Nanobody design against a Clostridioides difficile DUF11 protein

A glutamate stands out from a strand of the target, the DUF11 domain-containing protein of Clostridioides difficile, in a site where acidic side chains lie close to hydrophobic loops. All structures and binding outcomes here are computational predictions, and none comes from an assay.

Target sequence: VSQTAIGTIINTATVSSTTPDPNPDNNTSTSEIDISSSADISVVKRSNQIVVVPGDVLDYTIEVRNAGPSTAQNVTLTDNIPASILSPEYSIDNGVTFQPWNGSLSIGTLDAGEIRNIIIRGIVSQTAIGTIINTATVSSTTPDPNPDNNTSTSEIDISSSADISVIKLA

Starting nanobody: QVQLQESGGGLVQAGGSLRLSCAASGSTSNITKMGWYRQAPGKQRELVAVISEEQTYLADSVKGRFTISRDNAKNTVYLQMDSLRPEDTAVYYCNARETGYPYKSYWGQGTQVTVSS

Folding the sequences together gives this model.
């Protein structure tokens, strides 16, 4: 299956196969093959920090992936950073450079099988309490029949001390 | 979806030990973080311990006395409580959290821990 198109001899059930053709002859023939673009864009948002204290730098790693089969066009990452995280900024070069985060990032085109990694970081507010819940959403103008995987939420507890032990769980 | 079963609470003398267990059942494949919280009468619920795949956290008030651990095969988290003090008296709640969409947080019913002087 091509990255730019789907031969619908497979007839993708979620997008092109549910768009009935008003031509009545289409109902009884296999001579018409629908070709449509379909991508499966997903996002996973993670942090290695399970607890933070006010004043910590908090890092998120965001992985945007297109499982295909088609190329995804106009991919956009949106993340409304909670107010408890100050001065948010992002990196698209694995933390080498950072720019201010303003709520969204145009990723552009994402080929089938391609992964794009984004880091978002900020400073935990001195007034932050409880839990920091931060949700990232990805979208595309290419149809995506699997919307359940285009939103990801990270949750991090806030405490007065972050003496965290690293262990390998068996 | 996810059910949490706590056990191991009870009455103990100061200086004694208890081991709390929290078994998660149901659709547990997306649980990424489990923890223990406690609430004493007239006080706010407070974080005691959290465990994820690679990290643990213990609150300052229990560090050195409590240990959190996980049995991945049983989806069970344990809180080992040593050198118990009367101020550890509280209802202890297990919590489990899913990443995925939407975000979900599950709470146990709570287990009473009472430490007598």
């Amino acid at each position: 299956v091509s990255q730019t198109a789907i031969g619908t001899i497979i007839n993708t059930a979620t997008v092109s196969s549910t768009t009935p053709d008003p031509n009545p002859d289409n109902n009884t023939s296999t001579s018409e093959i629908d070709i449509s673009s379909s991508a499966d864009i997903s996002v996973v948002k993670r942090s290695n920090q399970i607890v933070v204290v006010p004043g910590d730098v908090l890092d998120y790693t965001i992985e945007v992936r297109n499982a295909g089969p088609s190329t995804a066009q106009n991919v956009t990452l949106t993340d409304n950073i909670p107010a408890s995280i100050l001065s948010p900024e992002y990196s698209i070069d694995n933390g080498v450079t950072f720019q201010p985060w303003n709520g969204s990032l145009s990723i552009g085109t994402l080929d089938a099988g391609e992964i794009r990694n984004i880091i978002i970081r900020g400073i935990v507010s001195q007034t932050a309490i409880g839990t920091i819940i931060n949700t990232a959403t990805v979208s595309s103008t290419t149809p995506d029949p699997n919307p359940d995987n285009n939103t990801s939420t990270s949750e991090i507890d806030i405490s007065s001390s972050a003496d965290i032990s690293v262990i390998k769980l068996a | 979806q996810v059910q949490l079963q706590e056990s191991g609470g009870g009455l103990v003398q100061a200086g004694g030990s208890l081991r709390l267990s929290c078994a998660a059942s149901g659709s547990t494949s997306n649980i990424t973080k489990m923890g223990w919280y406690r609430q004493a009468p007239g006080k706010q619920r407070e974080l005691v311990a959290v465990i994820s795949e690679e990290q643990t956290y213990l609150a300052d008030s229990v560090k050195g006395r409590f240990t959190i651990s996980r049995d991945n095969a049983k989806n069970t988290v344990y809180l080992q409580m040593d050198s118990l003090r009367p101020e550890d008296t509280a209802v202890y709640y297990c919590n489990a959290r899913e990443t995925g969409y939407p975000y979900k947080s599950y709470w146990g019913q709570g287990t009473q821990v009472t430490v007598s002087s």

Numbering runs sequentially along each chain rather than by an antibody scheme. The glutamate is target Glu155, and it and nearby Asp157 form salt bridges with binder Lys33 and Arg97. The binder's CDR2 lies against target Ile50, Val51 and Leu169, while CDR3 covers target Ile133, Thr151 and Thr153. Each trial mutates the running best, initially this nanobody, and is compared with it.

Trial 1. R97N/G100Y alters CDR3, where Arg97 pairs with target Glu155 and Asp157 and Gly100 just grazes target Thr153. Predicted binding is reduced, and the starting design stays. The variant has no reliable docked position. Losing a positive charge beside the acidic pair is a plausible cause, though the bulky tyrosine may contribute.

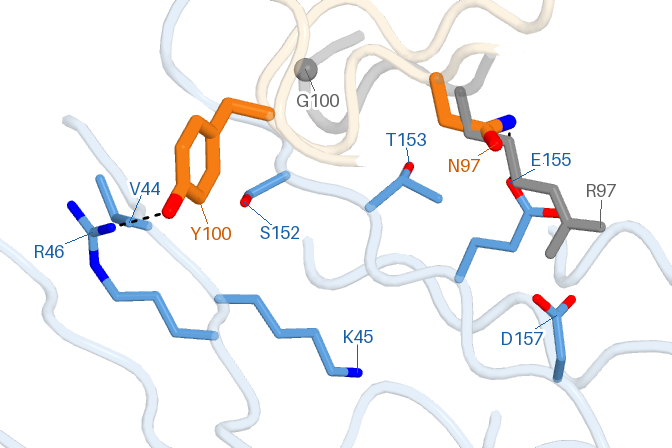
R97N/G100Y near target Thr153, Glu155 and Asp157, with old side chains gray, new ones orange and target residues blue. The close-ups each come from a single predicted structure, whose polar contacts are dashed; the text counts only contacts that most of the models share.

Trial 2. T56L/T99S/P102T replaces CDR2 Thr56, which brushes target Ile50, Ser165 and Ile167, and two CDR3 residues: Thr99, lightly touching target Thr153, and Pro102, with no steady contact. Predicted binding is greatly improved, making this the running best. Leu56 packs against target Ile167 and Leu169 and forms a backbone hydrogen bond with Ile167, while Ser99 and Thr102 contribute little contact. Leucine's fit to this hydrophobic stretch is the likeliest explanation, although the mutations are not tested separately.

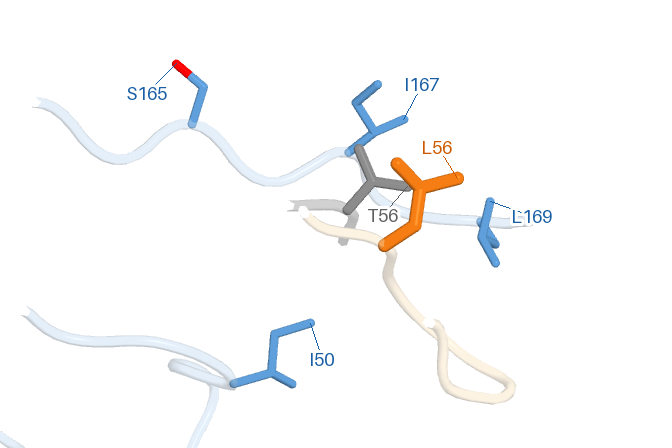
T56L beside target Ile50, Ser165, Ile167 and Leu169.

Trial 3. E53R/Y101F reverses the charge of CDR2 Glu53, which skims target Leu169, and removes the hydroxyl of CDR3 Tyr101, which packs on target Asn149 and hydrogen bonds to Thr151 through the backbone. Predicted binding is essentially unchanged, and neither mutation is kept. Arg53 remains peripheral, and Phe101 keeps the backbone bond but loses the packing. Neither the charge nor the hydroxyl appears decisive here.

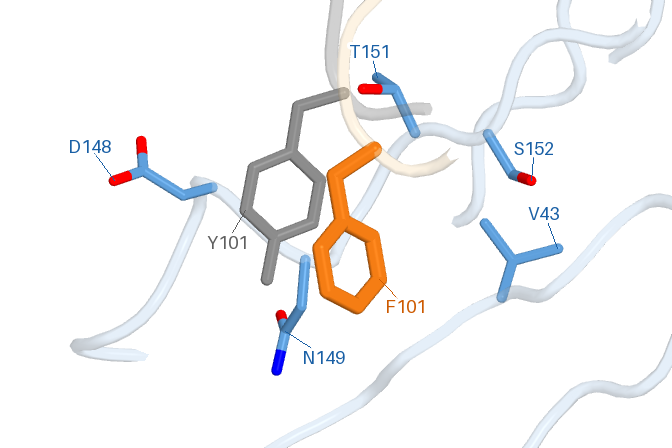
Y101F with target Asp148, Asn149 and Thr151.

Trial 4. L56Y/G100N/Y103V changes Leu56, seated on target Ile167 and Leu169; Gly100, now sharing a backbone hydrogen bond with target Thr153; and CDR3 Tyr103, which covers target Ile133, Thr153 and Glu155. The combination is predicted to diminish binding sharply and is dropped. No dependable complex emerges. Valine probably cannot span the surface the ring covers, but any of the three could be responsible.

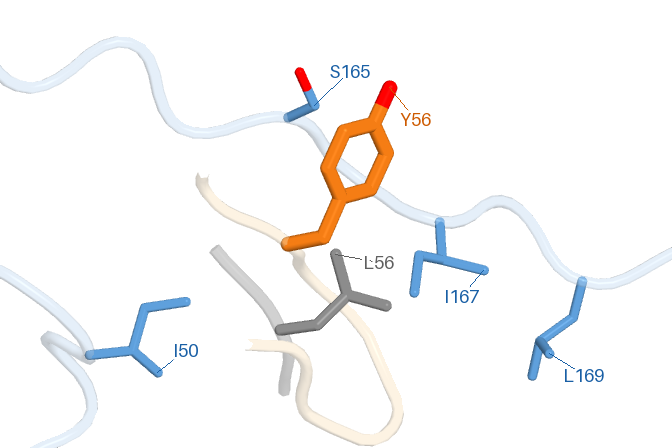
L56Y near target Ile50, Ile167 and Leu169.

Trial 5. G100S/Y103W enlarges both Gly100, bonded to the backbone of target Thr153, and Tyr103, resting on target Ile133, Thr153 and Glu155. Predicted binding is greatly reduced, so the running best stands. The binder's placement becomes uncertain. Together the larger residues may disturb how CDR3 lies along the strand, though no contacts are available to show it.

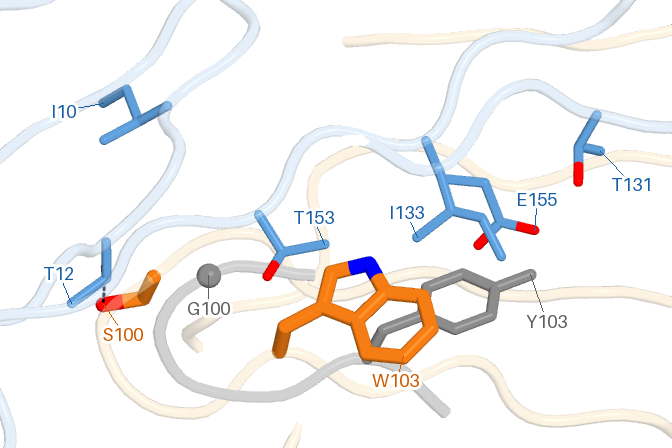
G100S/Y103W near target Ile133, Thr153 and Glu155.

Trial 6. E54Y/Y57I acts on CDR2, where Glu54 shares a backbone hydrogen bond with target Leu169, and Tyr57 packs on target Val51 and Ile164 while hydrogen bonding to Ser159 and Ser161. The pair is predicted to diminish binding severely and is discarded. No convincing pose is found. Isoleucine lacks tyrosine's reach and hydroxyl, a likely handicap on this partly polar patch, but Tyr54 may share the blame.

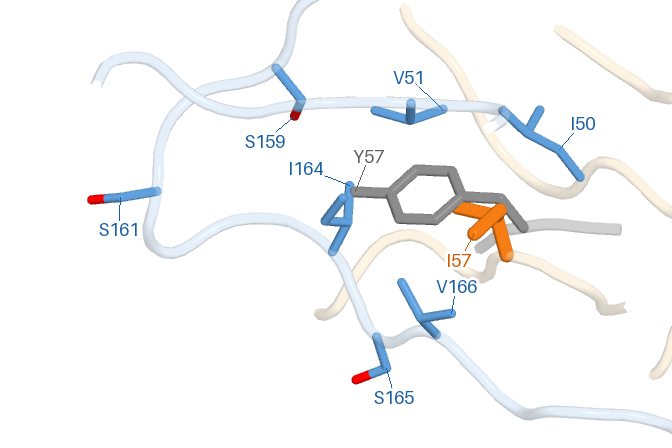
Y57I among target Val51, Ser159, Ser161 and Ile164.

Trial 7. I51V/Y101F/Y103W shortens CDR2 Ile51, which packs on target Leu169, and swaps the rings of Tyr101, on target Asn149, and Tyr103, on target Ile133, Thr153 and Glu155. Predicted binding is reduced, and nothing is carried forward. Val51 of the binder hardly reaches Leu169, Phe101 packs on target Val44 and Asn149, and Trp103 keeps the tyrosine's packing and adds a hydrogen bond to Glu155. Binder Lys33 loses its salt bridge to that glutamate. Tryptophan can therefore fit, and the cost may lie in the lost bridge or thinner hydrophobic packing.

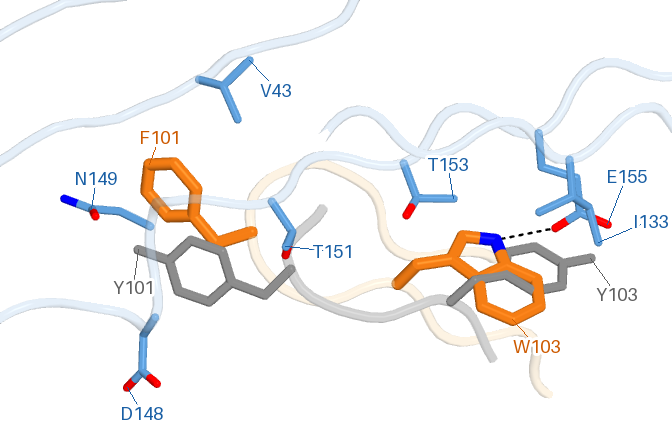
Y101F/Y103W with target Ile133, Asn149, Thr153 and Glu155.

Trial 8. Q55Y/Y101R/Y103R replaces CDR2 Gln55, which hydrogen bonds to the backbone of target Asn48 and packs on Ile50 and Val166, along with the tyrosines lying on target Asn149 and Ile133. Predicted binding is heavily reduced, and the variant is set aside. It has no trustworthy pose. Arginines might seem suited to an acidic site, but they may replace flat rings poorly, and the glutamine's amide is lost at the same time.

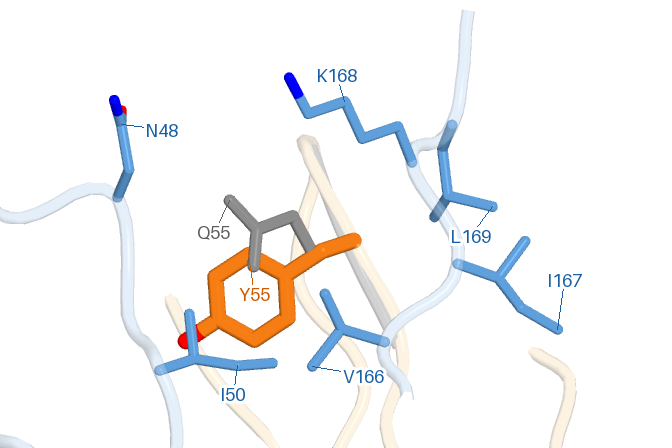
Q55Y laid onto the earlier design's pose, near target Asn48, Ile50 and Val166.

Trial 9. S99G/G100L moves the CDR3 glycine back one place; Ser99 only brushes target Thr153 and Glu155, while Gly100 bonds to the Thr153 backbone. This is predicted to diminish binding and is not kept. Leu100 preserves that bond, packs on target Val44 and adds a backbone hydrogen bond to Ser152. However, binder Lys33 loses packing on target Glu155, and framework Leu47 on target Val51. Local gains may be outweighed by a looser fit elsewhere.

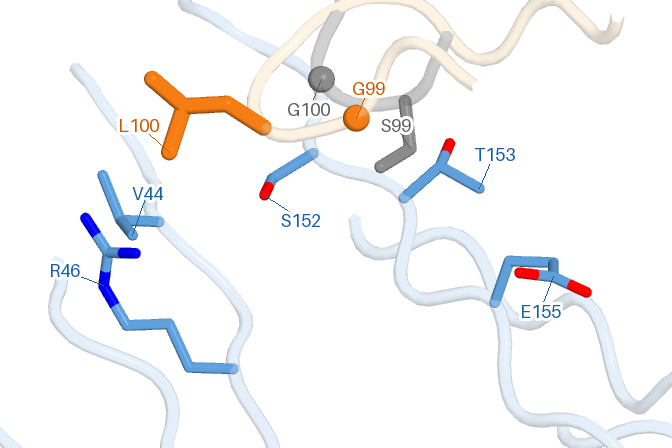
S99G/G100L near target Val44, Ser152, Thr153 and Glu155.

Trial 10. L58I/K104D changes CDR2 Leu58, in faint contact with target Ser165, and CDR3 Lys104, which has no stable partner. Predicted binding is improved, and this becomes the running best. Ile58 is just as marginal and Asp104 makes no steady contact, while binder Lys33 loses packing on target Glu155 and Arg97 a hydrogen bond to target Thr131. The contacts do not explain the gain; an effect on loop shape is possible.

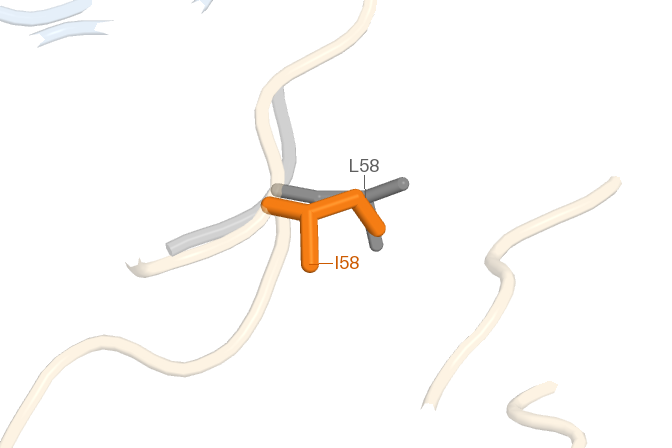
L58I, with no target residue close enough to be drawn.

Trial 11. Y57N/G100L replaces Tyr57, which packs on target Val51, Ile164 and Val166 and hydrogen bonds to Ser159 and Ser161, and Gly100, on the backbone of target Thr153. Predicted binding is greatly reduced, leaving the running best in place. The complex cannot be modelled with confidence. Since Leu100 docks in trial 9, suspicion falls mainly on Asn57, which is polar but has no ring to pack with.

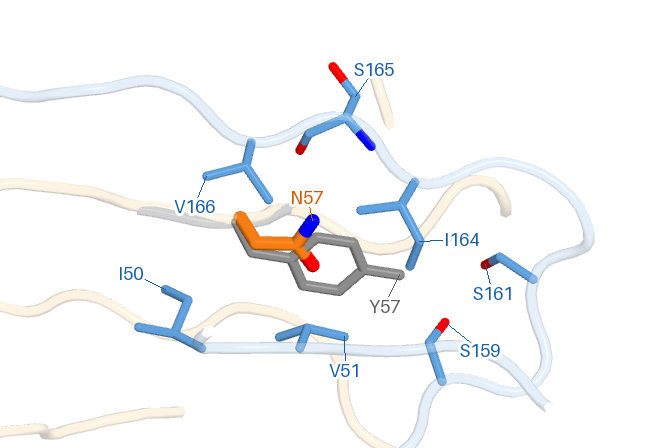
Y57N laid onto the earlier design's pose, near target Val51, Ser159, Ser161 and Ile164.

Trial 12. S52N/E98I mutates CDR2 Ser52, which grazes target Ile50 and Leu169, and CDR3 Glu98, which makes no lasting contact. The pair is predicted to boost binding and gives the new running best. Asn52 packs on target Ile50, joined by binder Lys33 and Val50, and Lys33 regains its packing on target Glu155. Ile98 has no steady partner. Fuller enclosure of Ile50 probably helps, as may removing a negative charge from a binder facing an acidic site.

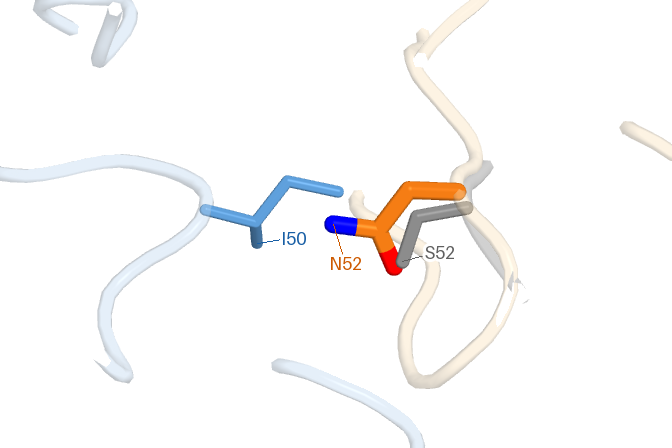
S52N beside target Ile50.

Trial 13. N30G/G100R changes CDR1 Asn30, which has no regular target contact, and Gly100, bonded to the backbone of target Thr153. Predicted binding is about the same, and the running best is retained. Gly30 stays uninvolved, and Arg100 keeps the backbone bond without forming a salt bridge. Binder Ser99 and Tyr101 gain hydrogen bonds to Thr153 as Tyr103 loses its packing there, apparently an even trade.

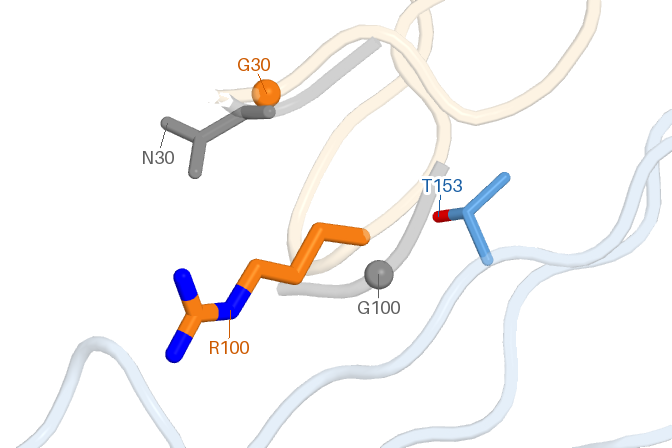
N30G/G100R with target Thr153.

Trial 14. E53D/G100R shortens Glu53, at the fringe of target Leu169, and again substitutes the glycine that bonds to target Thr153. Predicted binding is reduced, so both are left behind. Asp53 remains marginal and Arg100 holds the backbone bond, but binder Tyr57 loses packing on target Ser159 and its hydrogen bond to Ser161. Framework Asp60 also comes close to the like charge of target Asp163. Comparison with trial 13 suggests that Asp53 unsettles CDR2, although the absence of N30G could matter too.

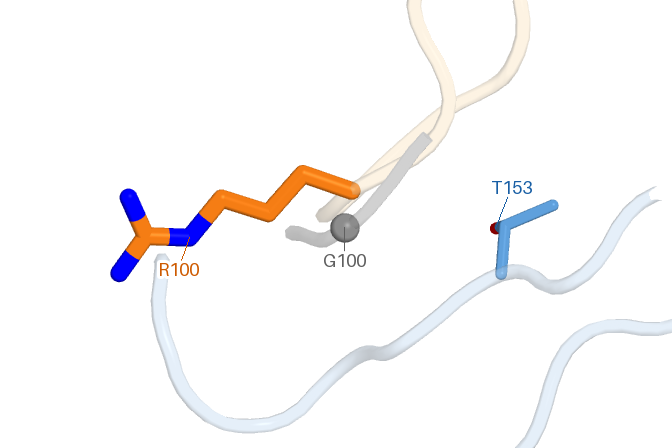
G100R with target Thr153.

Trial 15. L56W/Y57L/R97H replaces Leu56, on target Ile167 and Leu169; Tyr57, between target Val51, Ile164, Ser159 and Ser161; and Arg97, which bonds to target Thr131 and pairs with Glu155 and Asp157. Together they are predicted to diminish binding drastically, and none is kept. No credible docking remains. Leucine lacks the tyrosine's hydroxyl and histidine is shorter than arginine and mostly neutral, so several anchors probably go at once.

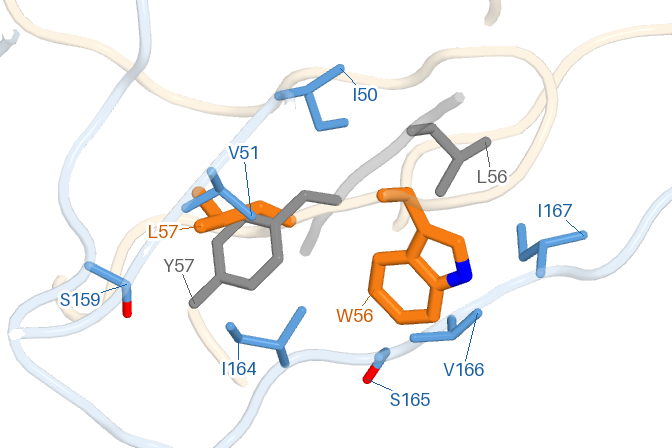
L56W/Y57L near target Val51, Ser159, Ile164 and Ile167.

Trial 16. N52G/Y101F removes the Asn52 side chain from target Ile50 and the hydroxyl from Tyr101, which lies by target Asn149 and Thr151. Predicted binding is greatly reduced, and the running best holds. The pose is too uncertain to interpret. Phe101 is tolerated in trial 3, making Gly52 the stronger suspect: it may both uncover Ile50 and loosen CDR2.

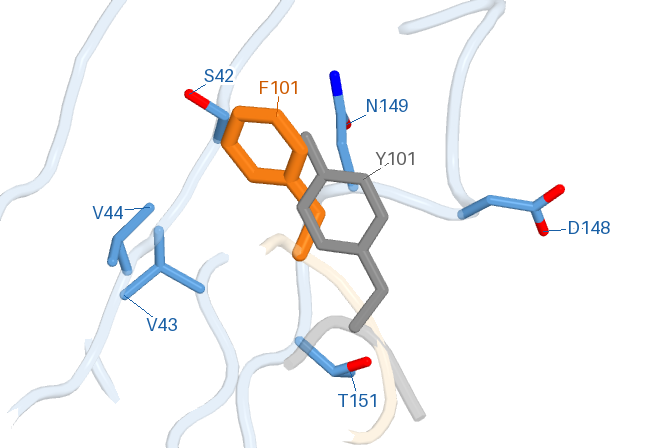
Y101F near target Val43, Asn149 and Thr151.

Trial 17. E54L/L56F alters Glu54 and Leu56, whose backbones bond to target Leu169 and Ile167 respectively, with Leu56 packing on both. Predicted binding is strongly reduced, and the variant is not adopted. The pose shifts: Leu54 now bonds to the backbone of target Ile167, and Phe56 to that of Ser165. Binder Lys33 loses its packing on target Ile50 and its salt bridge to Glu155, while Lys63 gains a bridge to target Asp163. The added hydrophobic bulk seems to favor a pairing displaced by two residues, at the expense of the central contacts.

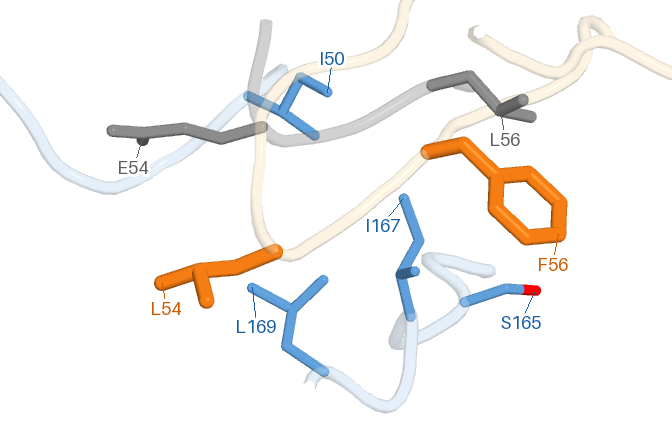
E54L/L56F near target Ser165, Ile167 and Leu169.

The overall best is the trial 12 design, carrying S52N/T56L/L58I/E98I/T99S/P102T/K104D. Its predicted binding is greatly improved over the start, and its modelled interface is moderately confident.

Final sequence: QVQLQESGGGLVQAGGSLRLSCAASGSTSNITKMGWYRQAPGKQRELVAVINEEQLYIADSVKGRFTISRDNAKNTVYLQMDSLRPEDTAVYYCNARISGYTYDSYWGQGTQVTVSS

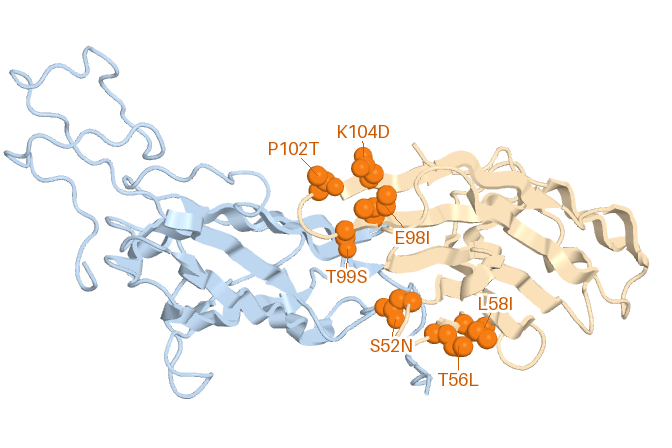
The whole final complex, with the target pale blue, the binder pale orange and side chains that differ from the start as orange spheres.

Against target Glu155 and Asp157, the predictions favor long, positive side chains, binder Lys33 and Arg97, with framework Tyr37 hydrogen bonding to the aspartate. Beside them, Tyr103 supplies a flat ring over target Ile133, Thr153 and Glu155. Binder Gly100 and Tyr101 hold the strand through backbone bonds. Position 100 can accommodate a larger residue, but no variant with one improves predicted binding.

Along the target's hydrophobic loops, the predictions favor aliphatic Ile51 and Leu56 against target Leu169, with Leu56 also on Ile167, and the backbones of binder residues 54 and 56 paired to those two. Target Ile50 is best enclosed by binder Lys33, Val50, Asn52 and Gln55. Position 57 appears to need tyrosine, which can both pack on target Val51 and Ile164 and hydrogen bond to Ser159 and Ser161.

Because every trial combines mutations, the cautions are inferences. The predictions argue against replacing binder Tyr57 or Arg97, placing aromatics at 56, large hydrophobic residues at 54, glycine at 52, or valine or arginine at 103. They also disfavor new contacts that come at the cost of Lys33's hold on target Glu155 and the established CDR2 pairing together.